Client: I have a nanobody designed against a bacterial helix-turn-helix transcriptional regulator. How does it sit?

The target sequence is: MTRKAVNNDLLVQLEEVLNNYFTTETTLNKGLPSVQDIAHKVNLSPSYLSDLLRNTTGQNAQQYIQNHLIERAKELLSTTNLSVSEIAYQLGFEYSQSFSKLFKKNTKQTPLEYRQSFN

The starting nanobody, numbered sequentially along its chain, is: EVQLAESGGGLVEPGGSLRLSCAASGRTISDYRMGWGRQAPGKQRELVATITVGGRTFYVDSVKGRFTISRDNAKNTVYLQMNSLKPEDTAVYYCNARPADSFDDGESSWGQGTQVTVSS

Predicted starting complex, target first:
Amino acid sequence: MTRKAVNNDLLVQLEEVLNNYFTTETTLNKGLPSVQDIAHKVNLSPSYLSDLLRNTTGQNAQQYIQNHLIERAKELLSTTNLSVSEIAYQLGFEYSQSFSKLFKKNTKQTPLEYRQSFN
Amino acid sequence: EVQLAESGGGLVEPGGSLRLSCAASGRTISDYRMGWGRQAPGKQRELVATITVGGRTFYVDSVKGRFTISRDNAKNTVYLQMNSLKPEDTAVYYCNARPADSFDDGESSWGQGTQVTVSS
């Protein structure tokens, strides 16, 4: 397998964009990101971004984005007193049930169960 | 399926204004994030304004302060007020609907577009 320094640089840039997306109020105002939203932010076509992520991580681009949302959610659950509904809303969900379903699908715990595991 | 029909495009001089309308049918838009995208020749279509189910708005920097998106769920309609238009705003403008809480671009519906041309 050849190493591709350009692909590593693009992955670093993508990580920064996603971290900023979920740690600022962008999701609150714009809602949940799509592959197209993120591709535009890094000046890539959606298809190029999807190919990059599949080739380098084995994930489709949608799952990659969802994983970053879930990591931000875990941070909020463990470091703040925000309610599950407030967290969902801050992350860009219109309905807290949608957040809870995604969280459980990805972590096998409800948001409340996850929070309680630290106490 | 939600169907979207845009109107209100046209030819306008720089500095002018247009108001685009998007009439939705087939589904009520109340559970959709709505938006306007545009596609200039040779470029990818880009969302320039969005409005969430809860009414929060987002604009790309190039239109912020000049464009205003609004929705009227009772009329199943979305609007884009475009002020201080520039030649760089020339594009086909498309209405966009995406179900609330979806990450999937494939669940988005797009209209057929309305041409906006800004030239002197």
């Amino acid at each position: 397998m050849t190493r591709k320094a350009v692909n590593n640089d693009l992955l670093v840039q993508l990580e920064e964009v996603l971290n900023n997306y979920f740690t600022t109020e962008t999701t609150l105002n714009k809602g949940l990101p799509s592959v197209q939203d993120i591709a535009h932010k890094v000046n890539l076509s959606p298809s190029y971004l999807s190919d990059l992520l599949r080739n380098t991580t084995g994930q489709n681009a949608q799952q990659y984005i969802q994983n970053h949302l879930i990591e931000r959610a875990k941070e909020l659950l463990s470091t703040t007193n925000l309610s599950v509904s407030e967290i969902a809303y801050q992350l860009g969900f219109e309905y807290s049930q949608s957040f809870s379903k995604l969280f459980k699908k990805n972590t096998k715990q409800t948001p409340l169960e996850y929070r309680q595991s630290f106490n | 399926e939600v169907q979207l029909a845009e109107s209100g495009g046209g030819l306008v001089e720089p500095g002018g204004s247009l108001r685009l309308s998007c009439a939705a049918s087939g589904r009520t838009i109340s559970d959709y994030r709505m938006g306007w995208g545009r596609q200039a020749p040779g470029k990818q279509r880009e969302l320039v304004a969005t409005i969430t189910v809860g009414g929060r708005t987002f604009y790309v920097d190039s239109v912020k302060g000049r464009f205003t998106i609004s929705r009227d769920n009772a009329k199943n309609t979305v609007y884009l007020q475009m002020n201080s238009l520039k030649p760089e705003d020339t594009a086909v403008y498309y209405c966009n609907a995406r179900p609330a809480d979806s990450f999937d671009d494939g669940e988005s519906s797009w209209g057929q577009g309305t041409q906006v041309t800004v030239s002197s």

Consultant: In CDR3, Phe103 nestles among the target's Leu32, Ile65, Leu69, Phe93 and Leu102. Asp101 hydrogen-bonds to the target's Ser98 and the backbone of Glu94 and Tyr95, while Arg98 and Asp105 bond around its Ser34. In CDR2, Arg56 forms a salt bridge with the target's Glu94, and in CDR1, Asp31 bonds to its Tyr95. All structures and binding outcomes here are computed, not measured.

Client: What happens with T50L and D101N?

Consultant: This candidate is predicted to bind much worse than the start. Thr50 in CDR2 only grazes the target's Lys30, whereas Asp101 is closely engaged. Asparagine keeps its shape but removes the charge, which may matter for accepting backbone hydrogen bonds. No reliable pose emerges to check that.

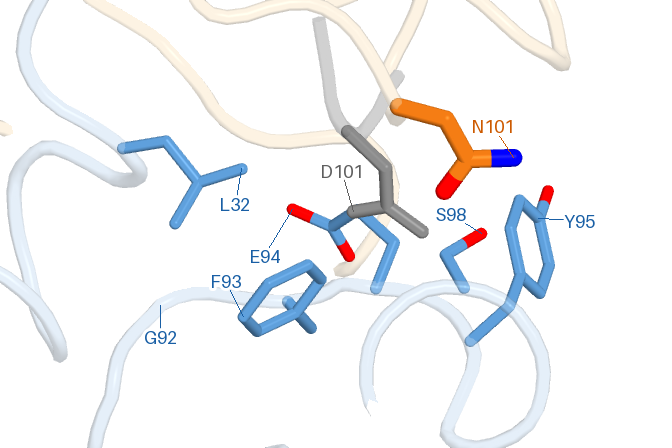
D101N overlaid on the earlier pose near target Glu94, Tyr95 and Ser98, with the old side chain gray, the new orange and target residues blue. Dashes in these pictures mark polar contacts in a single prediction; a bond that most other predictions lack is treated as absent in the text.

Client: And R98K with D101T?

Consultant: Predicted binding is much worse. Lys98 keeps the bond to the target's Leu32 backbone and trades Ser34 for Lys30 and a salt bridge with Asp37. Thr101, however, merely brushes the target's Tyr95 and Ser98, and the pose shifts. The new salt bridge apparently cannot offset the lost aspartate bonds.

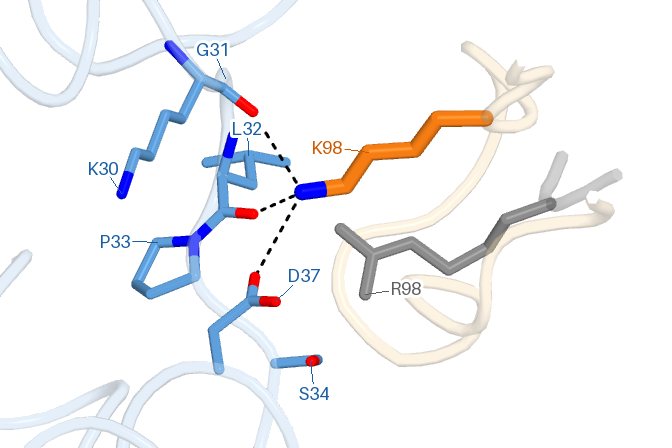
R98K beside target Lys30, Leu32, Ser34 and Asp37.

Client: What about D31S and F58L?

Consultant: That pair is also predicted to bind much worse. The shorter Ser31 loses the hydrogen bond to the target's Tyr95. Leu58 in CDR2 still rests against the target's Lys30, but other contacts loosen, including Phe103's with target Phe93. Either mutation could be responsible.

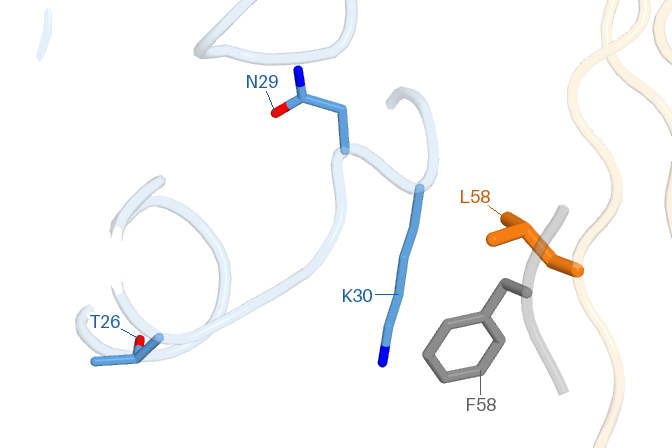
F58L near target Thr26, Asn29 and Lys30.

Client: Suppose we try two tyrosines, F58Y and D101Y?

Consultant: The candidate is predicted to bind far worse, with no trustworthy pose. Position 58 gains just a hydroxyl near the target's Lys30. Position 101 swaps a compact carboxylate for a ring, which plausibly fits poorly against the target's backbone.

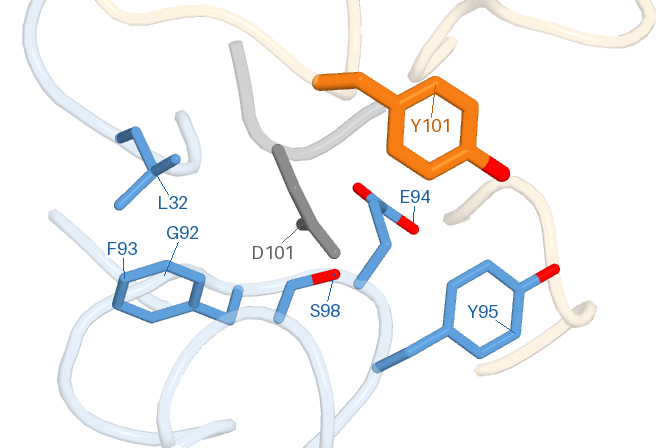
D101Y beside target Phe93, Glu94, Tyr95 and Ser98.

Client: How do D101S and F103R fare?

Consultant: They are predicted to bind much worse, and the placement is uncertain. Serine may be too short to reproduce Asp101's bonds, while arginine would bring a charge into the largely hydrophobic target pocket that holds Phe103.

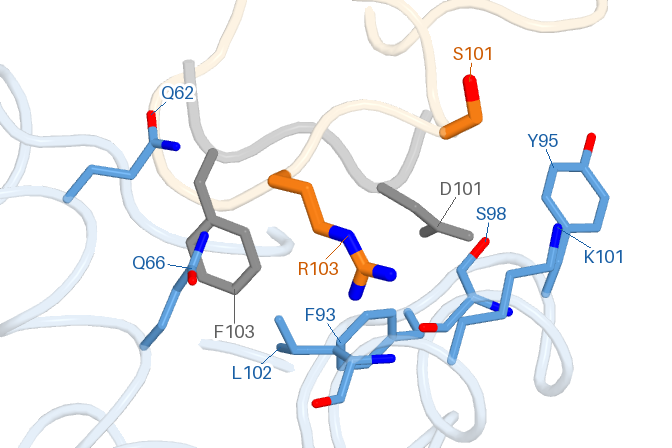
F103R and D101S overlaid on the earlier pose near target Gln62, Phe93, Ser98 and Leu102.

Client: What does D31S do alongside V53T?

Consultant: This candidate is predicted to bind worse. Thr53 in CDR2 retains valine's contacts with the target's Glu94 and adds hydrogen bonds to Glu94 and Tyr95. But Ser31 lets go of that tyrosine, and the binder's Gly54 and Arg98 each lose a backbone bond, so the losses may outweigh the gains.

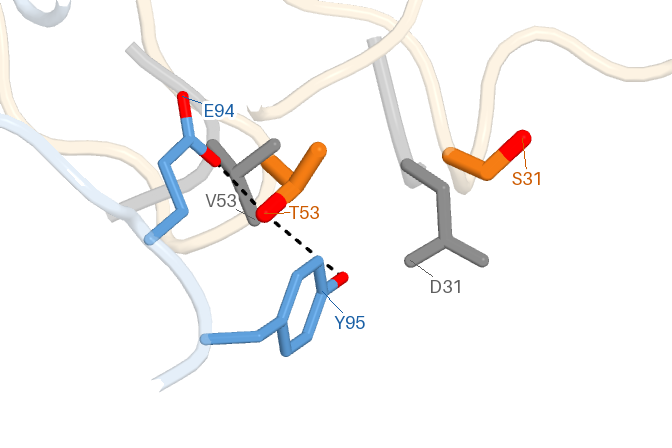
V53T and D31S with target Glu94 and Tyr95.

Client: And R56Y together with D101W?

Consultant: Predicted binding is far worse, without a dependable pose. Tyrosine cannot replace Arg56's salt bridge to the target's Glu94, and tryptophan has no carboxylate for the neighbouring backbone. Both changes probably disturb the hold on that target loop.

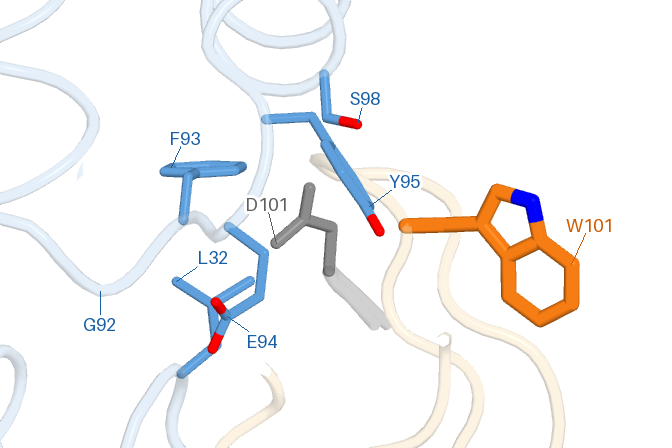
D101W overlaid on the earlier pose near target Phe93, Glu94, Tyr95 and Ser98.

Client: What about D31E, R98A and D101E?

Consultant: These are predicted to bind much worse. The glutamates preserve charge but lengthen side chains that already reach the target's Tyr95. Alanine removes the group that bonds to its Leu32 and Ser34. With the pose unresolved, the effects cannot be separated.

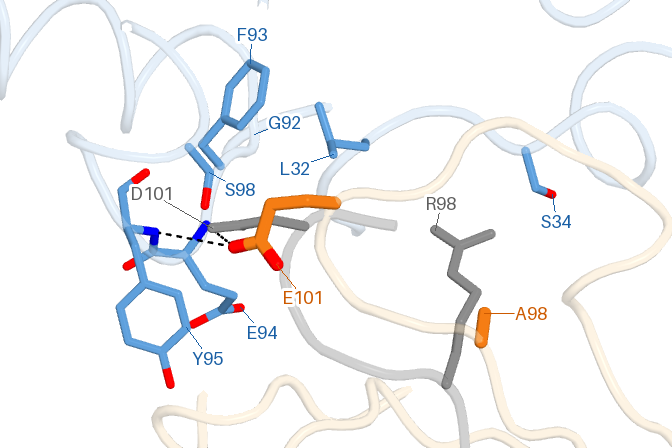
D101E and R98A near target Leu32, Ser34, Glu94 and Tyr95.

Client: Next is T50D, T52N and D101V.

Consultant: Again the candidate is predicted to bind much worse, with no convincing placement. Both CDR2 threonines lie only lightly against the target, near Lys30. Valine's side chain cannot hydrogen-bond at all, making position 101 the likeliest cause, though not a proven one.

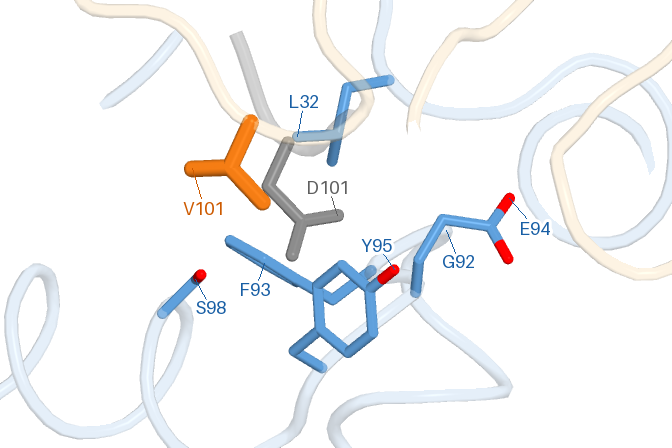
D101V overlaid on the earlier pose near target Glu94, Tyr95 and Ser98.

Client: How about F103W with D105N?

Consultant: This candidate is predicted to bind better and becomes the current lead. Trp103 keeps phenylalanine's pocket contacts and also reaches the target's Pro33, suggesting a fuller fit. Asn105 gives up the target's Ser34, Val35 and Gln36 to bond with Asp37, which an aspartate would tend to repel. The binder's Arg33 also engages the target's Thr27, Leu28 and Lys30. Neither mutation earns sole credit, and both carry forward.

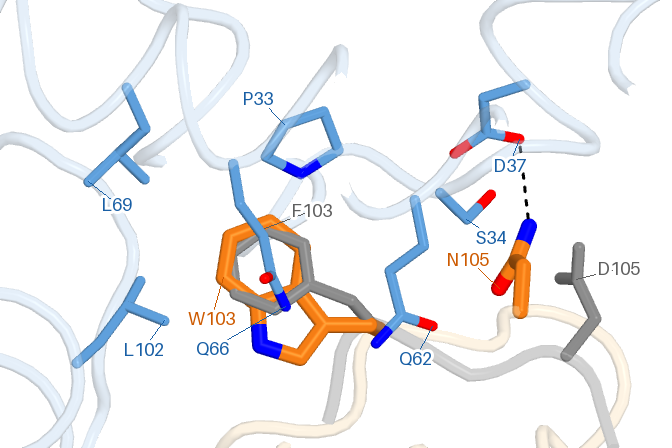
F103W and D105N with target Pro33, Asp37, Leu69 and Leu102.

Client: From that lead, what do R56K, R98F and W103Y do?

Consultant: They are predicted to bind much worse, and no clear pose remains. In the lead, Arg56 leans on the target's Tyr89, and Arg98 bonds to the backbone of its Lys30 and Leu32. Phenylalanine cannot supply those bonds, and tyrosine may fill Trp103's pocket less well.

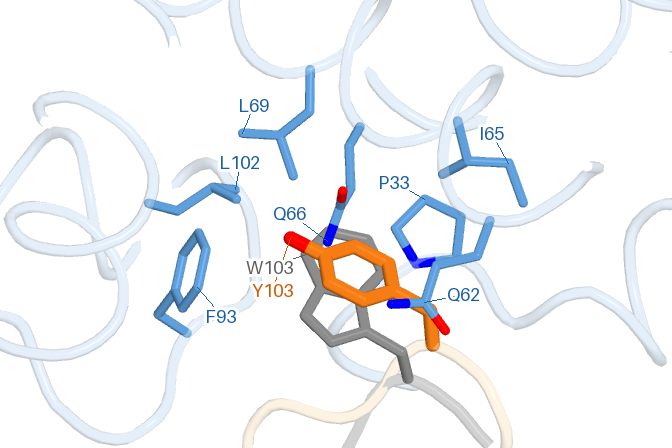
W103Y among target Pro33, Ile65, Leu69, Phe93 and Leu102.

Client: And D101S, W103F and N105D?

Consultant: Predicted binding is far worse than the lead's. The last two mutations restore the starting residues, so this is simply the start with Ser101. The start has a defined pose and this candidate does not, which points to Asp101's bonds with the target's Glu94, Tyr95 and Ser98 as an anchor.

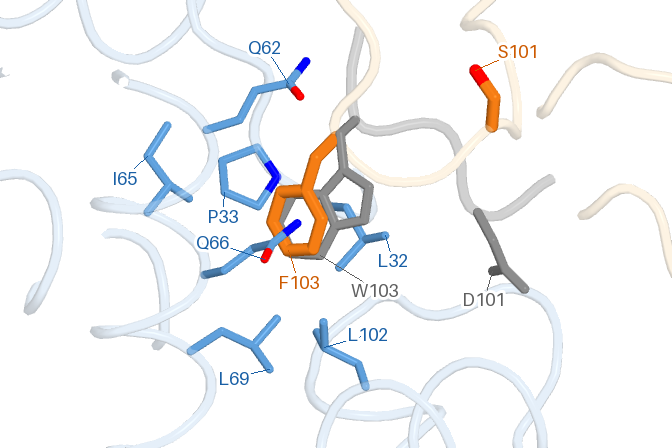
W103F and D101S near target Leu32, Pro33, Ile65 and Leu69.

Client: What comes of D31F and T50S?

Consultant: The pair is predicted to bind much worse. Ser50 gains a bond to the target's Asn29 backbone, where threonine only skims the surface. Phe31, though, cannot hydrogen-bond to the target's Tyr95 and hardly meets it. Asn105 also loses target Asp37, so the cost may be spread across the interface.

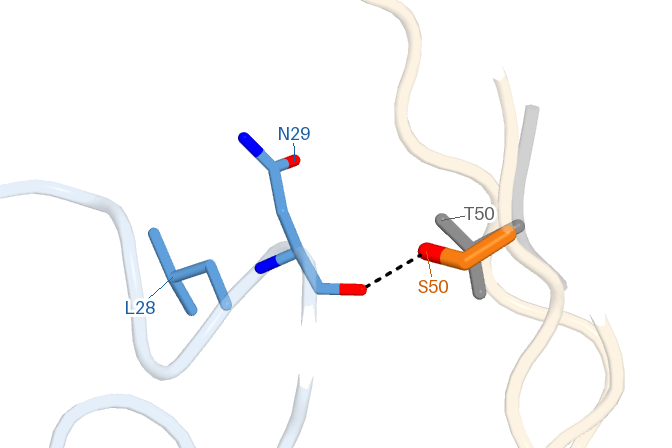
T50S beside target Leu28 and Asn29.

Client: What if F58L is paired with R98K?

Consultant: That is predicted to bind far worse too. Lys98 preserves arginine's bonds to the target's backbone. In the lead, Phe58 lies against the target's Glu25, Leu28 and Asn29, and leucine largely withdraws from them. The binder's Arg33 and Asn105 lose bonds as well, but these contacts only partly explain so large a drop.

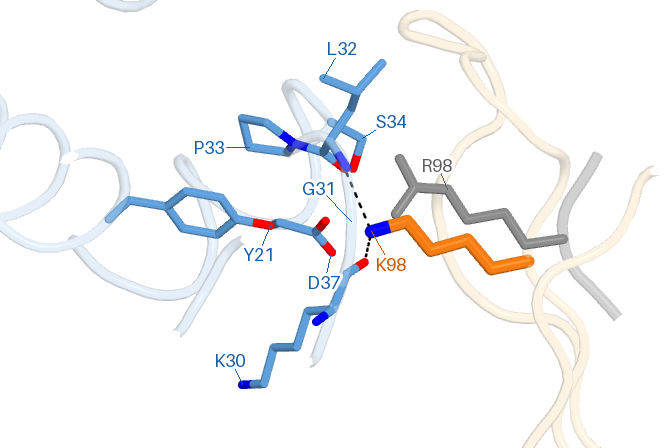
R98K near target Lys30, Gly31, Leu32 and Asp37.

Client: How do G54K, R98H and D101S compare?

Consultant: They are predicted to bind much worse, with no settled pose. Gly54 in CDR2 has no lasting contact in the lead, so lysine's effect is unclear. Histidine and serine both shorten side chains that bond to the target's backbone, probably leaving those partners out of reach.

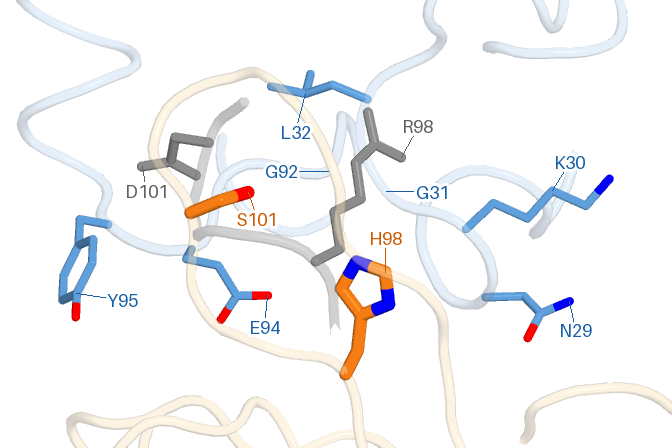
D101S and R98H near target Lys30, Leu32, Glu94 and Tyr95.

Client: And F58H, A100N and S102D?

Consultant: Predicted binding is much worse, and the pose is unreliable. Histidine makes position 58 more polar. In CDR3, asparagine may crowd the target's Glu94 and Tyr95, where Ala100 fits closely, and Asp102 would put a charge near its hydrophobic Leu32. Any of these could contribute.

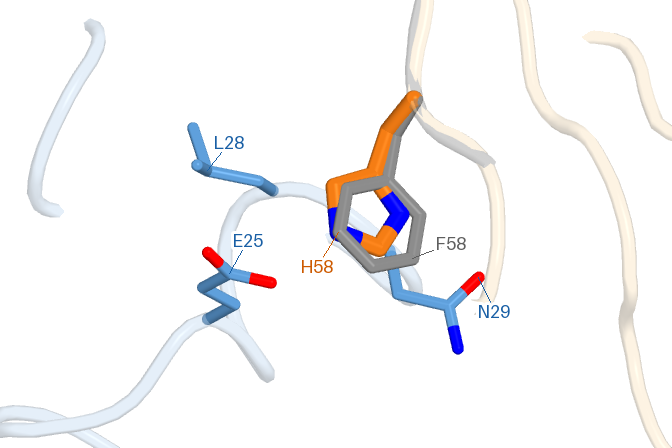
F58H overlaid on the earlier pose near target Glu25, Leu28 and Asn29.

Client: What about R98T with D101E?

Consultant: This candidate is predicted to bind much worse. Glu101 does retain the bonds to the target's Glu94, Tyr95 and Ser98, though it loses contact with Phe93. Thr98 no longer holds the target, and the binder's Asp31 loses its bond to Tyr95. A carboxylate at 101 is apparently not enough by itself.

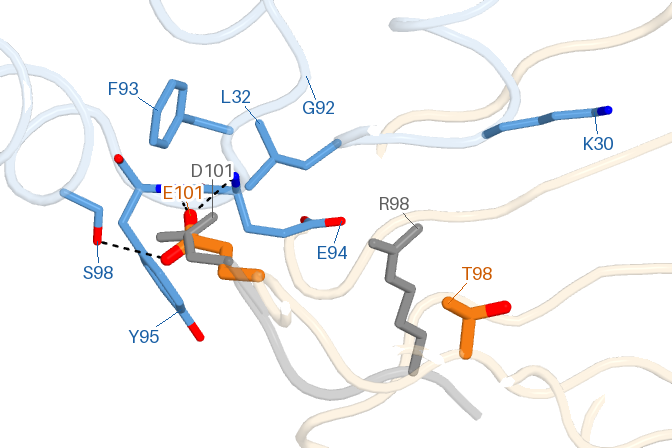
D101E and R98T near target Lys30, Leu32, Glu94, Tyr95 and Ser98.

Client: What do G54S, T57K and F58K do?

Consultant: They are predicted to bind better, and this candidate becomes the current lead. Ser54 hydrogen-bonds to the target's Glu94, where glycine had no steady contact. Lys58 leaves phenylalanine's patch for the target's Leu32 backbone and a salt bridge with Asp37. Lys57, like the threonine before it, has little contact. The pose shifts: the binder's Thr52 gains a bond to Glu94 and its framework Leu47 to the target's Gln36, while Arg33 loses contacts. Better polar pairing plausibly explains the gain, but no mutation is isolated.

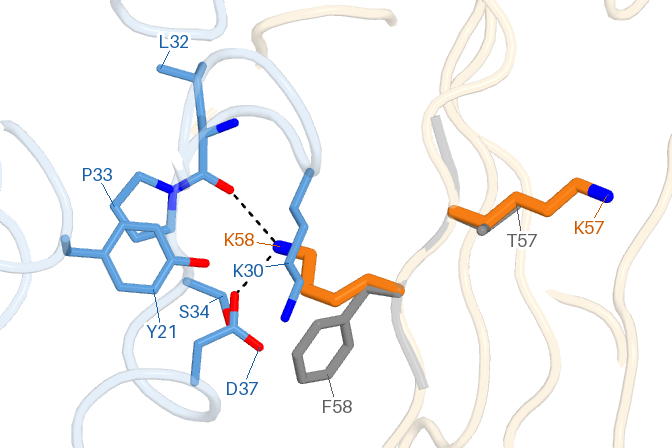
F58K and T57K near target Lys30, Leu32 and Asp37, with the old binder overlaid on the new pose.

Client: Which design is best overall?

Consultant: That last candidate, carrying G54S, T57K, F58K, F103W and D105N. It is predicted to bind far better than the start, with a confidently modelled interface.

Its sequence is: EVQLAESGGGLVEPGGSLRLSCAASGRTISDYRMGWGRQAPGKQRELVATITVSGRKKYVDSVKGRFTISRDNAKNTVYLQMNSLKPEDTAVYYCNARPADSWDNGESSWGQGTQVTVSS

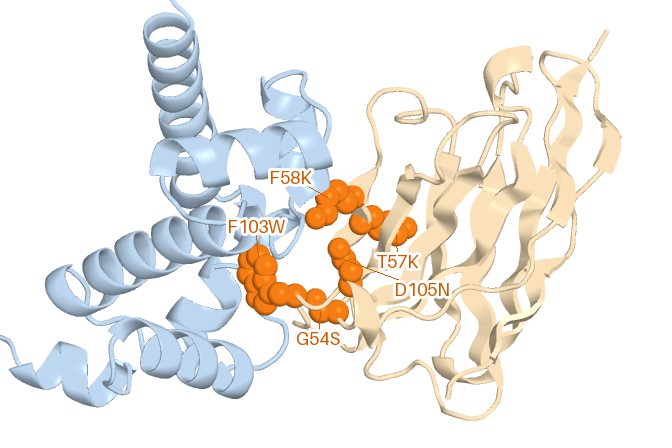
The final complex, with the target pale blue, the binder pale orange and side chains differing from the start as orange spheres.

Client: So what does this target want from a binder?

Consultant: The predictions favor a large aromatic at binder position 103, with tryptophan lying among the target's Leu32, Gln62, Ile65, Gln66 and Leu69. They favor aspartate at 101, bonding to the target's Ser98 and the backbone of Glu94 and Tyr95, with a small Ala100 alongside and Asp31 bonding to that tyrosine.

In CDR2, they favor hydroxyls at 52 and 54 and arginine at 56 around the target's Glu94, plus lysine at 58 facing its Asp37. The binder's framework Lys64 sits near the target's Lys30, a possible repulsion that no candidate addresses.

They argue against replacing Asp101, Asp31 or Arg98, or putting a charge into the hydrophobic pocket. All those changes come bundled with others, however, and Arg98 is not among the final pose's main contacts, so the case is clearest for keeping Asp101.